# Side-chain variants of a minibinder against a SMODS and SLOG-associating 2TM effector

The target is a SMODS and SLOG-associating 2TM effector domain-containing protein from Gammaproteobacteria.

Target sequence: MSQSELLEKWRRMIVRLQIEHEVGARDFEKFSWKLGIPCVALSAVVSASAFSSIANSELVWPRYLAAGFSILTLVLSSLQTFLNFDSRAAAHQDAAEKLGAMAREIQEELASGKQDGSLGAVVTDLRKRLDAVLADAPTLPKSTIRRLGAGGGVPGDLARQEQDSVSV

Starting minibinder: IGILIYIFNNPEAREFVFSLFAEQMRRKREEIEEEGSEGGRRRYRFFLAIIAHNASAFRAVVTGDPSYFFHN

Folding the sequences together gives this model.
Amino acid sequence: MSQSELLEKWRRMIVRLQIEHEVGARDFEKFSWKLGIPCVALSAVVSASAFSSIANSELVWPRYLAAGFSILTLVLSSLQTFLNFDSRAAAHQDAAEKLGAMAREIQEELASGKQDGSLGAVVTDLRKRLDAVLADAPTLPKSTIRRLGAGGGVPGDLARQEQDSVSV
Amino acid sequence: IGILIYIFNNPEAREFVFSLFAEQMRRKREEIEEEGSEGGRRRYRFFLAIIAHNASAFRAVVTGDPSYFFHN
Repeated sequence: MSQSELLEKWRRMIVRLQIEHEVGARDFEKFSWKLGIPCVALSAVVSASAFSSIANSELVWPRYLAAGFSILTLVLSSLQTFLNFDSRAAAHQDAAEKLGAMAREIQEELASGKQDGSLGAVVTDLRKRLDAVLADAPTLPKSTIRRLGAGGGVPGDLARQEQDSVSV
Repeated sequence: IGILIYIFNNPEAREFVFSLFAEQMRRKREEIEEEGSEGGRRRYRFFLAIIAHNASAFRAVVTGDPSYFFHN
């Protein structure tokens, strides 16, 4: 196998890894919104309850409702921060960007017309950089890997029911 | 329910809860500063506004002063 053929194999592997991390980033952004949507809904209830309390000061229970739901919103926001889905999505996106840059660099080196003798140093450097990127890259969740391994051709309603059984 | 009545009648409990709101708001501001993308910063700013609104609503209803509600 020539070094140019090896580099092409590595480029294809790098592009596949880039796609896996990009899908992972989208999955973590989705999880972040599953926590954020209840926060928006609760905030609307808090606004309605607080406004009702101001407009009709005789009722005490809208004050309790507003206070209780505002604390619940605080709890959900703290959970969102603790789970850190947005940071994990950003880490996956950063890995995908680095992998894409490496894939473009390999394509540029192959297009430059360099021969196997000069590609040996490039191959070694790219292997070290790839190993460093993979060592720093976050682990994909099992649900993301399972979905990609299944090929994604499952009928939407049935796949959604199995995949989303813990959501909503 | 009893916890809410306790909070309404205990100034130290009210201040503790508001300090938790303040800490969460500070955390969100730090996340905005750390975020490199404009799309992510808009989303973090949106949730900061939500938390600030809830903090203002909480203070308004526990103190009985509605000016906190309109002063996000």

All structures and outcomes described here are computed predictions, and binding has not been measured.

## The polar end of the interface and the rim around target Y64

The first mutant carries R27P in binder helix 2, where the arginine rests against target T81. It scores below the starting design, which remains the current lead. The model finds no reliable placement for it, but proline lacks a backbone amide hydrogen and may disturb the helix.

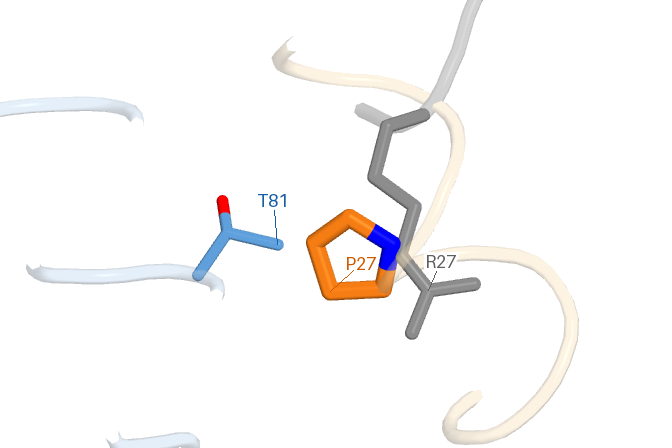
R27P laid onto the earlier design's pose near target T81, with the old side chain in gray, the new one in orange and target residues in blue. Here and below, any dashes link polar atoms that lie close in one sampled model; the discussion ignores those that don't recur across predictions.

In binder helix 3, R43L replaces an arginine that hydrogen-bonds to target S32 and forms a salt bridge with target D86. The mutation is expected to hurt and is dropped. Its bound arrangement is uncertain, although leucine's inability to make either polar interaction is a plausible cause.

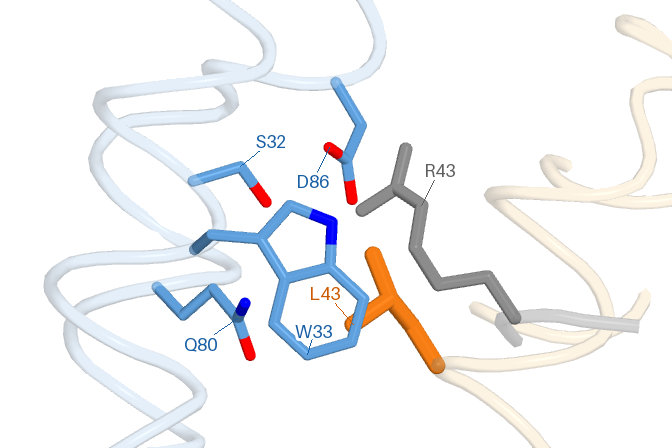
R43L superimposed on the earlier design's pose, with target S32, W33, Q80 and D86.

I5F and V62D together alter an isoleucine of binder helix 1 that leans on target Y64 and a valine of helix 3 that grazes target R63. This mutant is expected to be a weaker binder than the current lead. It has no dependable pose, and the effects of its mutations cannot be separated here.

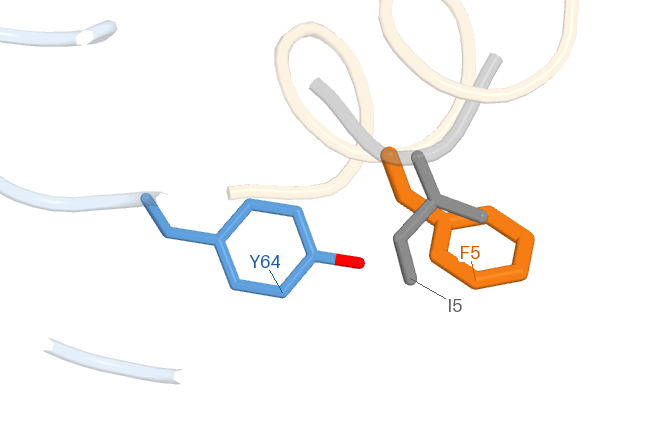
I5F beside target Y64.

Y44F removes the hydroxyl from a binder tyrosine in helix 3 that lies against target D86. The result scores below the current lead. The hydroxyl may suit these polar surroundings, but the modelled complex is too uncertain to show why.

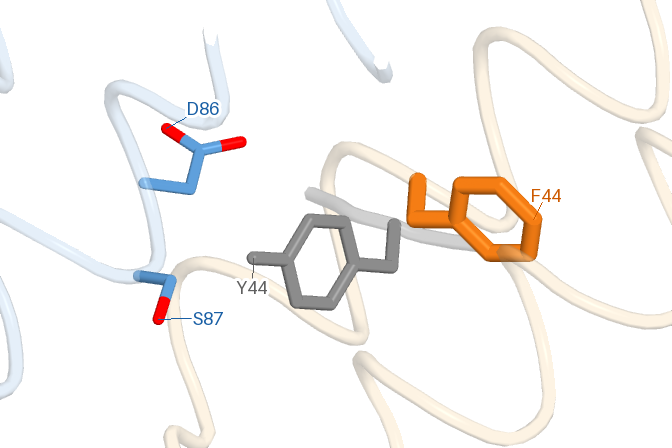
Y44F overlaid on the earlier design's pose, with target D86 and S87.

I5D puts aspartate in place of the binder isoleucine next to target Y64. It scores far above the starting design and becomes the current lead. Binder D5 stays against Y64 and now hydrogen-bonds to it, while binder K28 gains a hydrogen bond to target Q80. A carboxylate is a good partner for a tyrosine hydroxyl, and this directional contact may help to seat the whole binder.

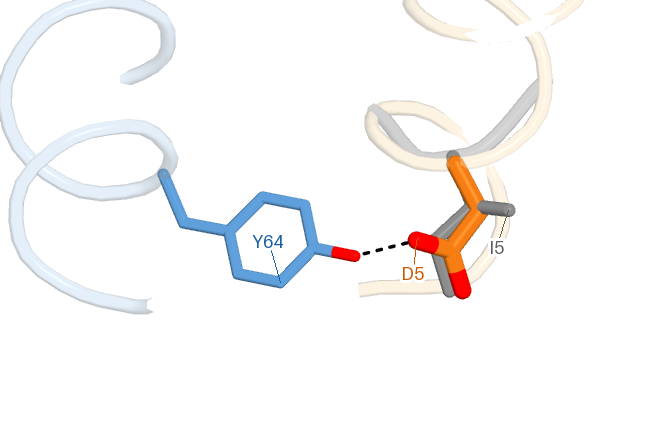
I5D next to target Y64.

## The central helical face

Binder helix 3 meets target S77 through I51, and target A67 and I71 through F58. The combination of I51A and F58I is expected to hurt greatly and is not retained. No trustworthy pose emerges. Both side chains shrink, which could leave gaps in the interface, but neither can be blamed individually.

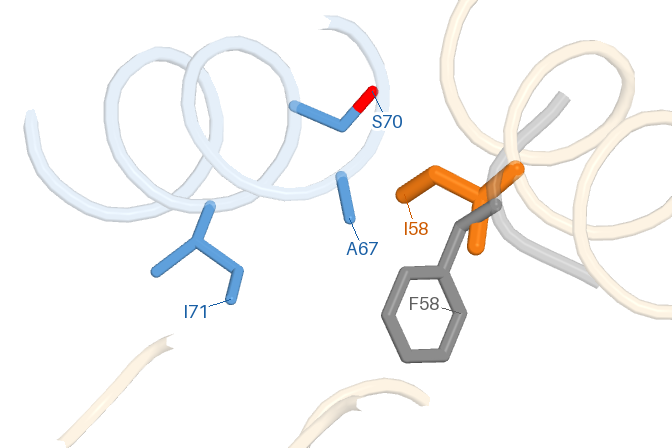
F58I with target A67, S70 and I71.

Q24H changes a glutamine of binder helix 2 that touches target L74 and hydrogen-bonds to target S77, S78 and T81. The mutant scores about level with the current lead, so glutamine stays. Histidine keeps a bond to the S77 side chain and lies against L74 and S78, while binder K28 switches from target Q80 to T81. This rearrangement may offset the bonds that are lost.

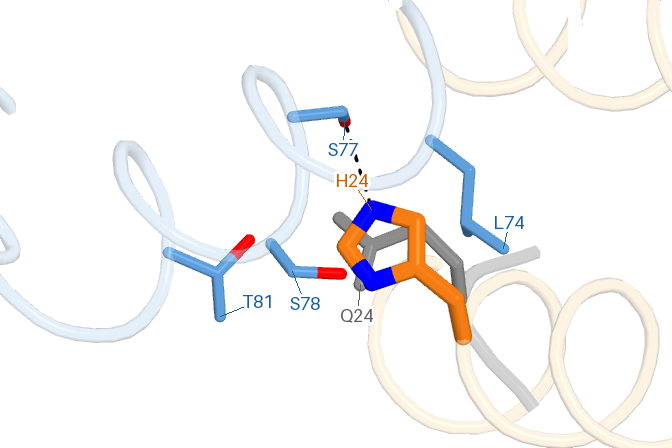
Q24H among target L74, S77, S78 and T81.

Binder N54, in helix 3, hydrogen-bonds to target S43 and nestles among target V46, S70 and T73. Lengthening it with N54Q gives what is expected to be a weaker binder. Glutamine bonds to T73 instead of S43, and more distant contacts lapse, between binder R43 and target S32 and between binder F69 and target I54. The extra methylene may push the binder slightly out of register.

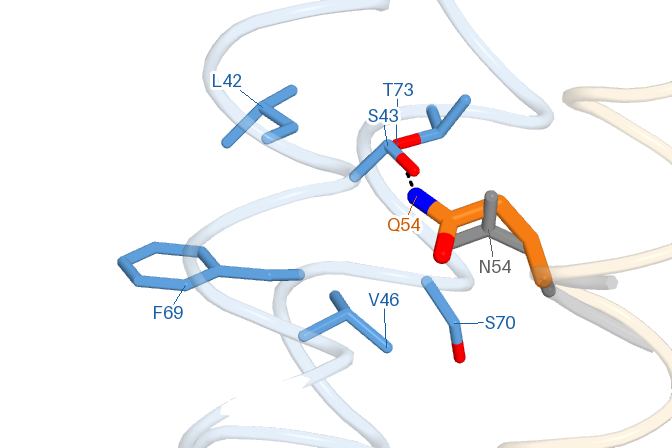
N54Q surrounded by target S43, V46, S70 and T73.

## Binder helix 1

I7F enlarges a binder residue that only brushes target I71. No appreciable change is expected, and the current lead stands. The ring makes fuller contact with I71, but binder V17 loses its own contact there, so one hydrophobic interaction seems to replace another.

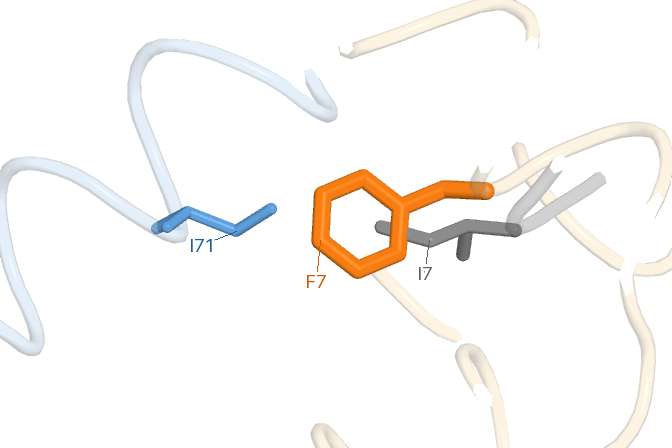
I7F alongside target I71.

L4V shortens the binder leucine that covers target Y64, A67 and G68. This mutant scores roughly the same as the current lead and is not adopted. Valine reaches only Y64. Elsewhere, binder N54 gains a hydrogen bond to target T73 and binder R43 loses its bond to target S32. The full reach of leucine appears dispensable.

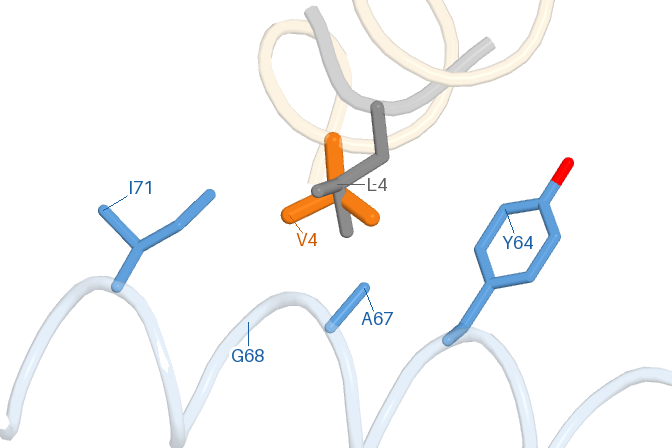
L4V facing target Y64, A67, G68 and I71.

With D5F, an aromatic ring replaces the aspartate bonded to target Y64. The exchange is expected to hurt, and aspartate is kept. Phenylalanine touches Y64 without the hydrogen bond, while binder K28 loses target Q80 and binder R43 loses target S32 and W33. Since isoleucine and phenylalanine both trail aspartate, the polar bond probably matters more here than hydrophobic surface.

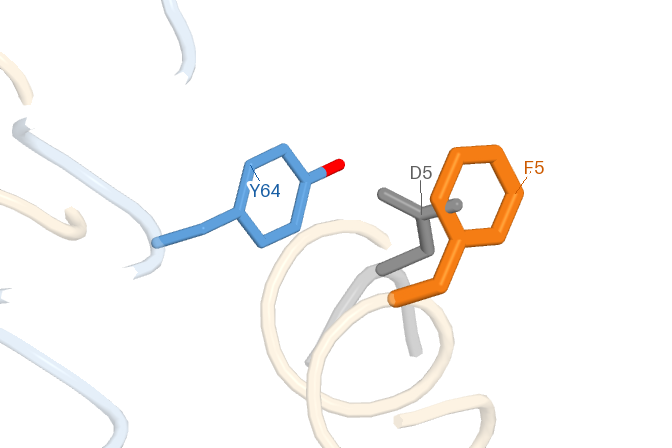
D5F against target Y64.

## Binder helix 3 and its neighbours

L20Y and N54Y place tyrosines at a helix 2 position that skims target L74 and at the helix 3 position bonded to target S43. The double mutant scores far below the current lead and cannot be placed with confidence. Crowding at binder position 54 would agree with the glutamine result, although L20Y may also contribute.

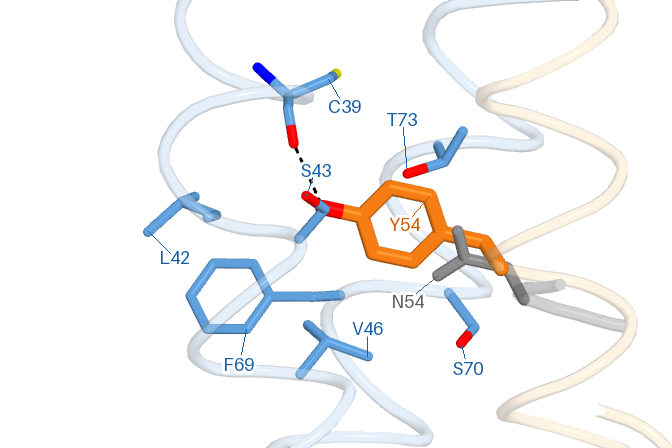
N54Y amid target S43, V46, S70 and T73.

The next mutant pairs I51R, at the isoleucine beside target S77, with F58Y, at the ring over target A67 and I71. It is expected to be a much weaker binder and is discarded. Binder R51 still meets S77 and bonds to target Q80, but binder Y58 keeps only I71. Binder Q24 also loses its bonds to S77, and binder V17 leaves I71. Added bulk or polarity at either site may unsettle the central fit.

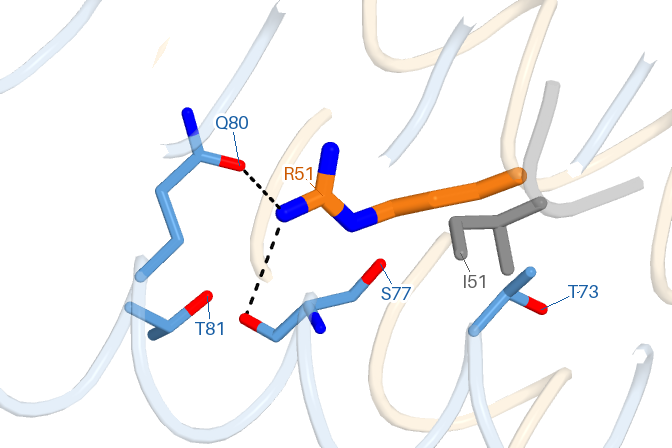
I51R near target T73, S77, Q80 and T81.

I1L alters the binder's first residue, which has no consistent target contact, and the accompanying F47R replaces a helix 3 ring resting on target W33 and G36. Together they are expected to help, and both enter the current lead. Binder L1 only grazes target Y64, whereas binder R47 hydrogen-bonds to target S32 and forms a salt bridge with target D86. Binder R43 gives up S32 and W33, and binder K28 gains bonds to target S77. The new charge pairing is the likelier explanation, but neither mutation is tested alone.

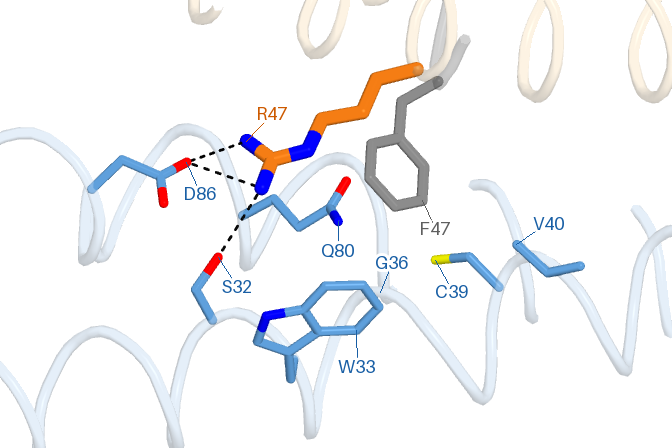
F47R with target S32, W33, G36, Q80 and D86.

In this background binder I51 lies against target L74, and I51W exchanges it for tryptophan. The mutant scores far below the current lead. The indole touches target L74 and S77, but binder Q24 loses its bond to target T81 and binder I50 parts from target S43. A ring this large probably displaces its neighbours. Every replacement of I51 has occurred in a poorly ranked mutant, though only this one isolates the position.

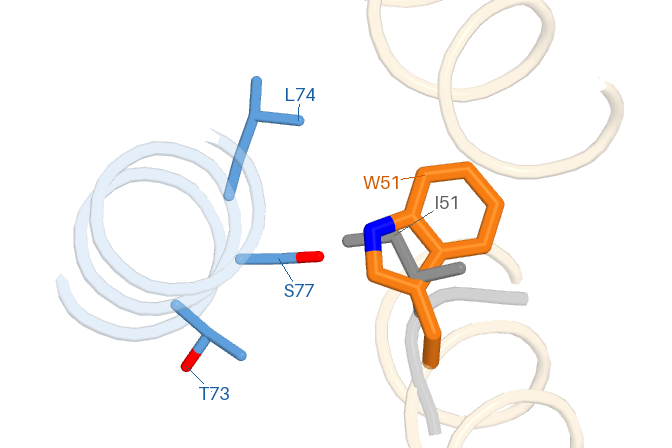
I51W beside target T73, L74 and S77.

F8D is combined with N54Q. Binder F8, in helix 1, spans target R63, Y64 and A67, and binder N54 now bonds to both target S43 and T73. A weaker binder is expected, so neither mutation is kept. D8 forms a salt bridge with R63 but forfeits the ring's packing, and Q54 again lacks the S43 bond. Because N54Q was unfavorable alone, the contribution of F8D is unclear.

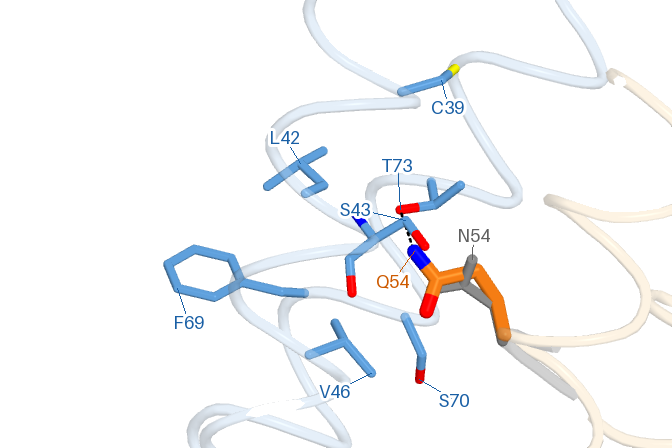
N54Q with target C39, S43, V46, S70 and T73.

Q24H and K28L both change helix 2 residues that hydrogen-bond to target S77 and T81, with the glutamine also bonding to target S78. The pair scores on a par with the current lead, which is retained. Histidine keeps a bond to S77, and leucine makes only glancing contact. Binder R47 leaves target S32 and D86 for T81 and the S77 backbone, perhaps standing in for the lysine.

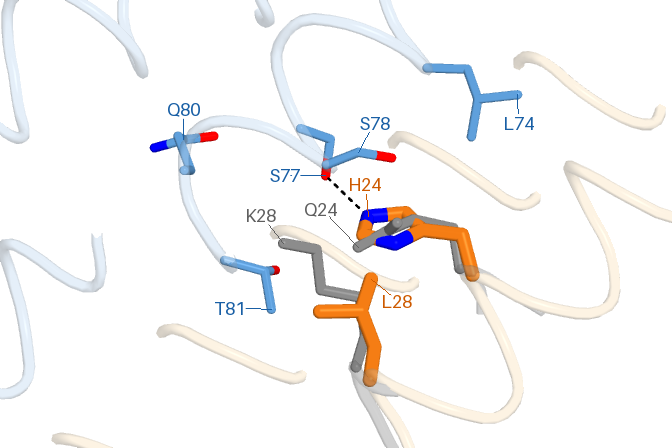
Q24H and K28L opposite target L74, S77, S78, Q80 and T81.

N54H substitutes an imidazole for the amide that links target S43 and T73. It is expected to hurt, and asparagine remains. Histidine bonds to T73 and makes a backbone hydrogen bond with target S70, but merely touches S43, while binder K28 loses its bonds to target S77. As with glutamine, a larger side chain seems unable to reproduce the geometry of asparagine.

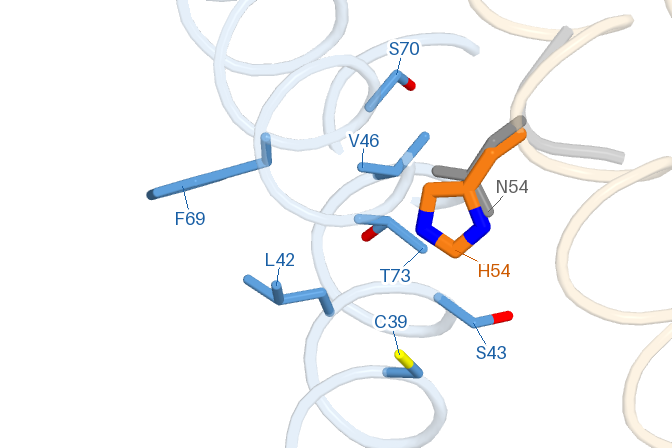
N54H among target S43, V46, S70 and T73.

G40L adds a side chain at a helix 3 glycine that has no persistent target contact. This mutant scores above the current lead and replaces it. Binder L40 settles against target D86, as does binder R43, while binder R27 and I51 regain contact with target T81 and S77, respectively. Leucine may fill space at the edge of the interface and, being a better helix former than glycine, steady helix 3.

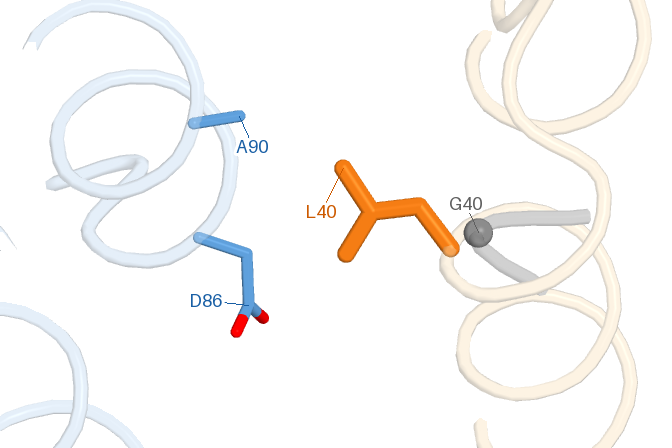
G40L near target D86 and A90.

## The interface as a whole

The highest-ranked design carries I1L, I5D, G40L and F47R. It scores far above the starting design, and its interface is predicted with confidence.

Final sequence: LGILDYIFNNPEAREFVFSLFAEQMRRKREEIEEEGSEGLRRRYRFRLAIIAHNASAFRAVVTGDPSYFFHN

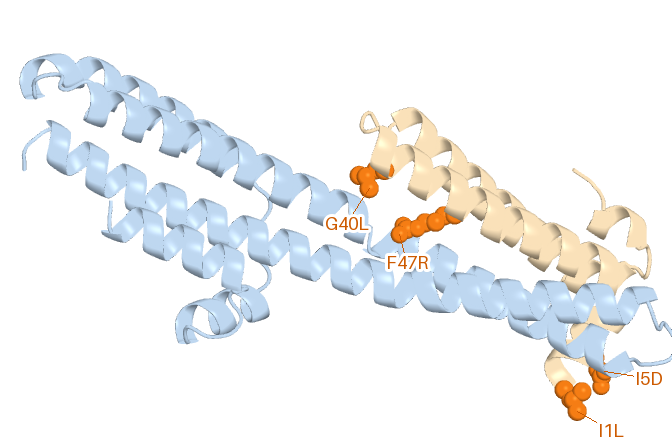
The whole final complex, with the target in pale blue, the binder in pale orange and the side chains that differ from the start as orange spheres.

The predictions favor a closely fitted, largely hydrophobic centre with polar anchors at either end. At one end, aspartate at binder position 5 bonds to target Y64 and gives the largest predicted gain. At the other, arginines at binder positions 43 and 47 pair with target D86, flanked by leucine at 40 and tyrosine at 44. Binder R43 also reaches target E29.

Between these anchors, the predictions favor asparagine at binder position 54 for target S43 and T73, and a medium-sized aliphatic residue at 51 for target L74 and S77. Phenylalanines at binder positions 8 and 58 cover the surface around target A67, although the case for keeping them rests on double mutants. Binder Q24 and K28 bond to the polar stretch from target S77 to T81, but tolerate the replacements tried, as do binder positions 4 and 7. Binder V61, P66, F69 and F70 cover the patch around target A50 and I54 and remain untested.

The changes that the predictions disfavor in the binder are larger residues at 54, tryptophan at 51, hydrophobic residues at 5, proline at 27, and loss of the charge at 43 or the hydroxyl at 44. A new local contact is not by itself a sign of improvement, since several mutants make one while losing contacts elsewhere.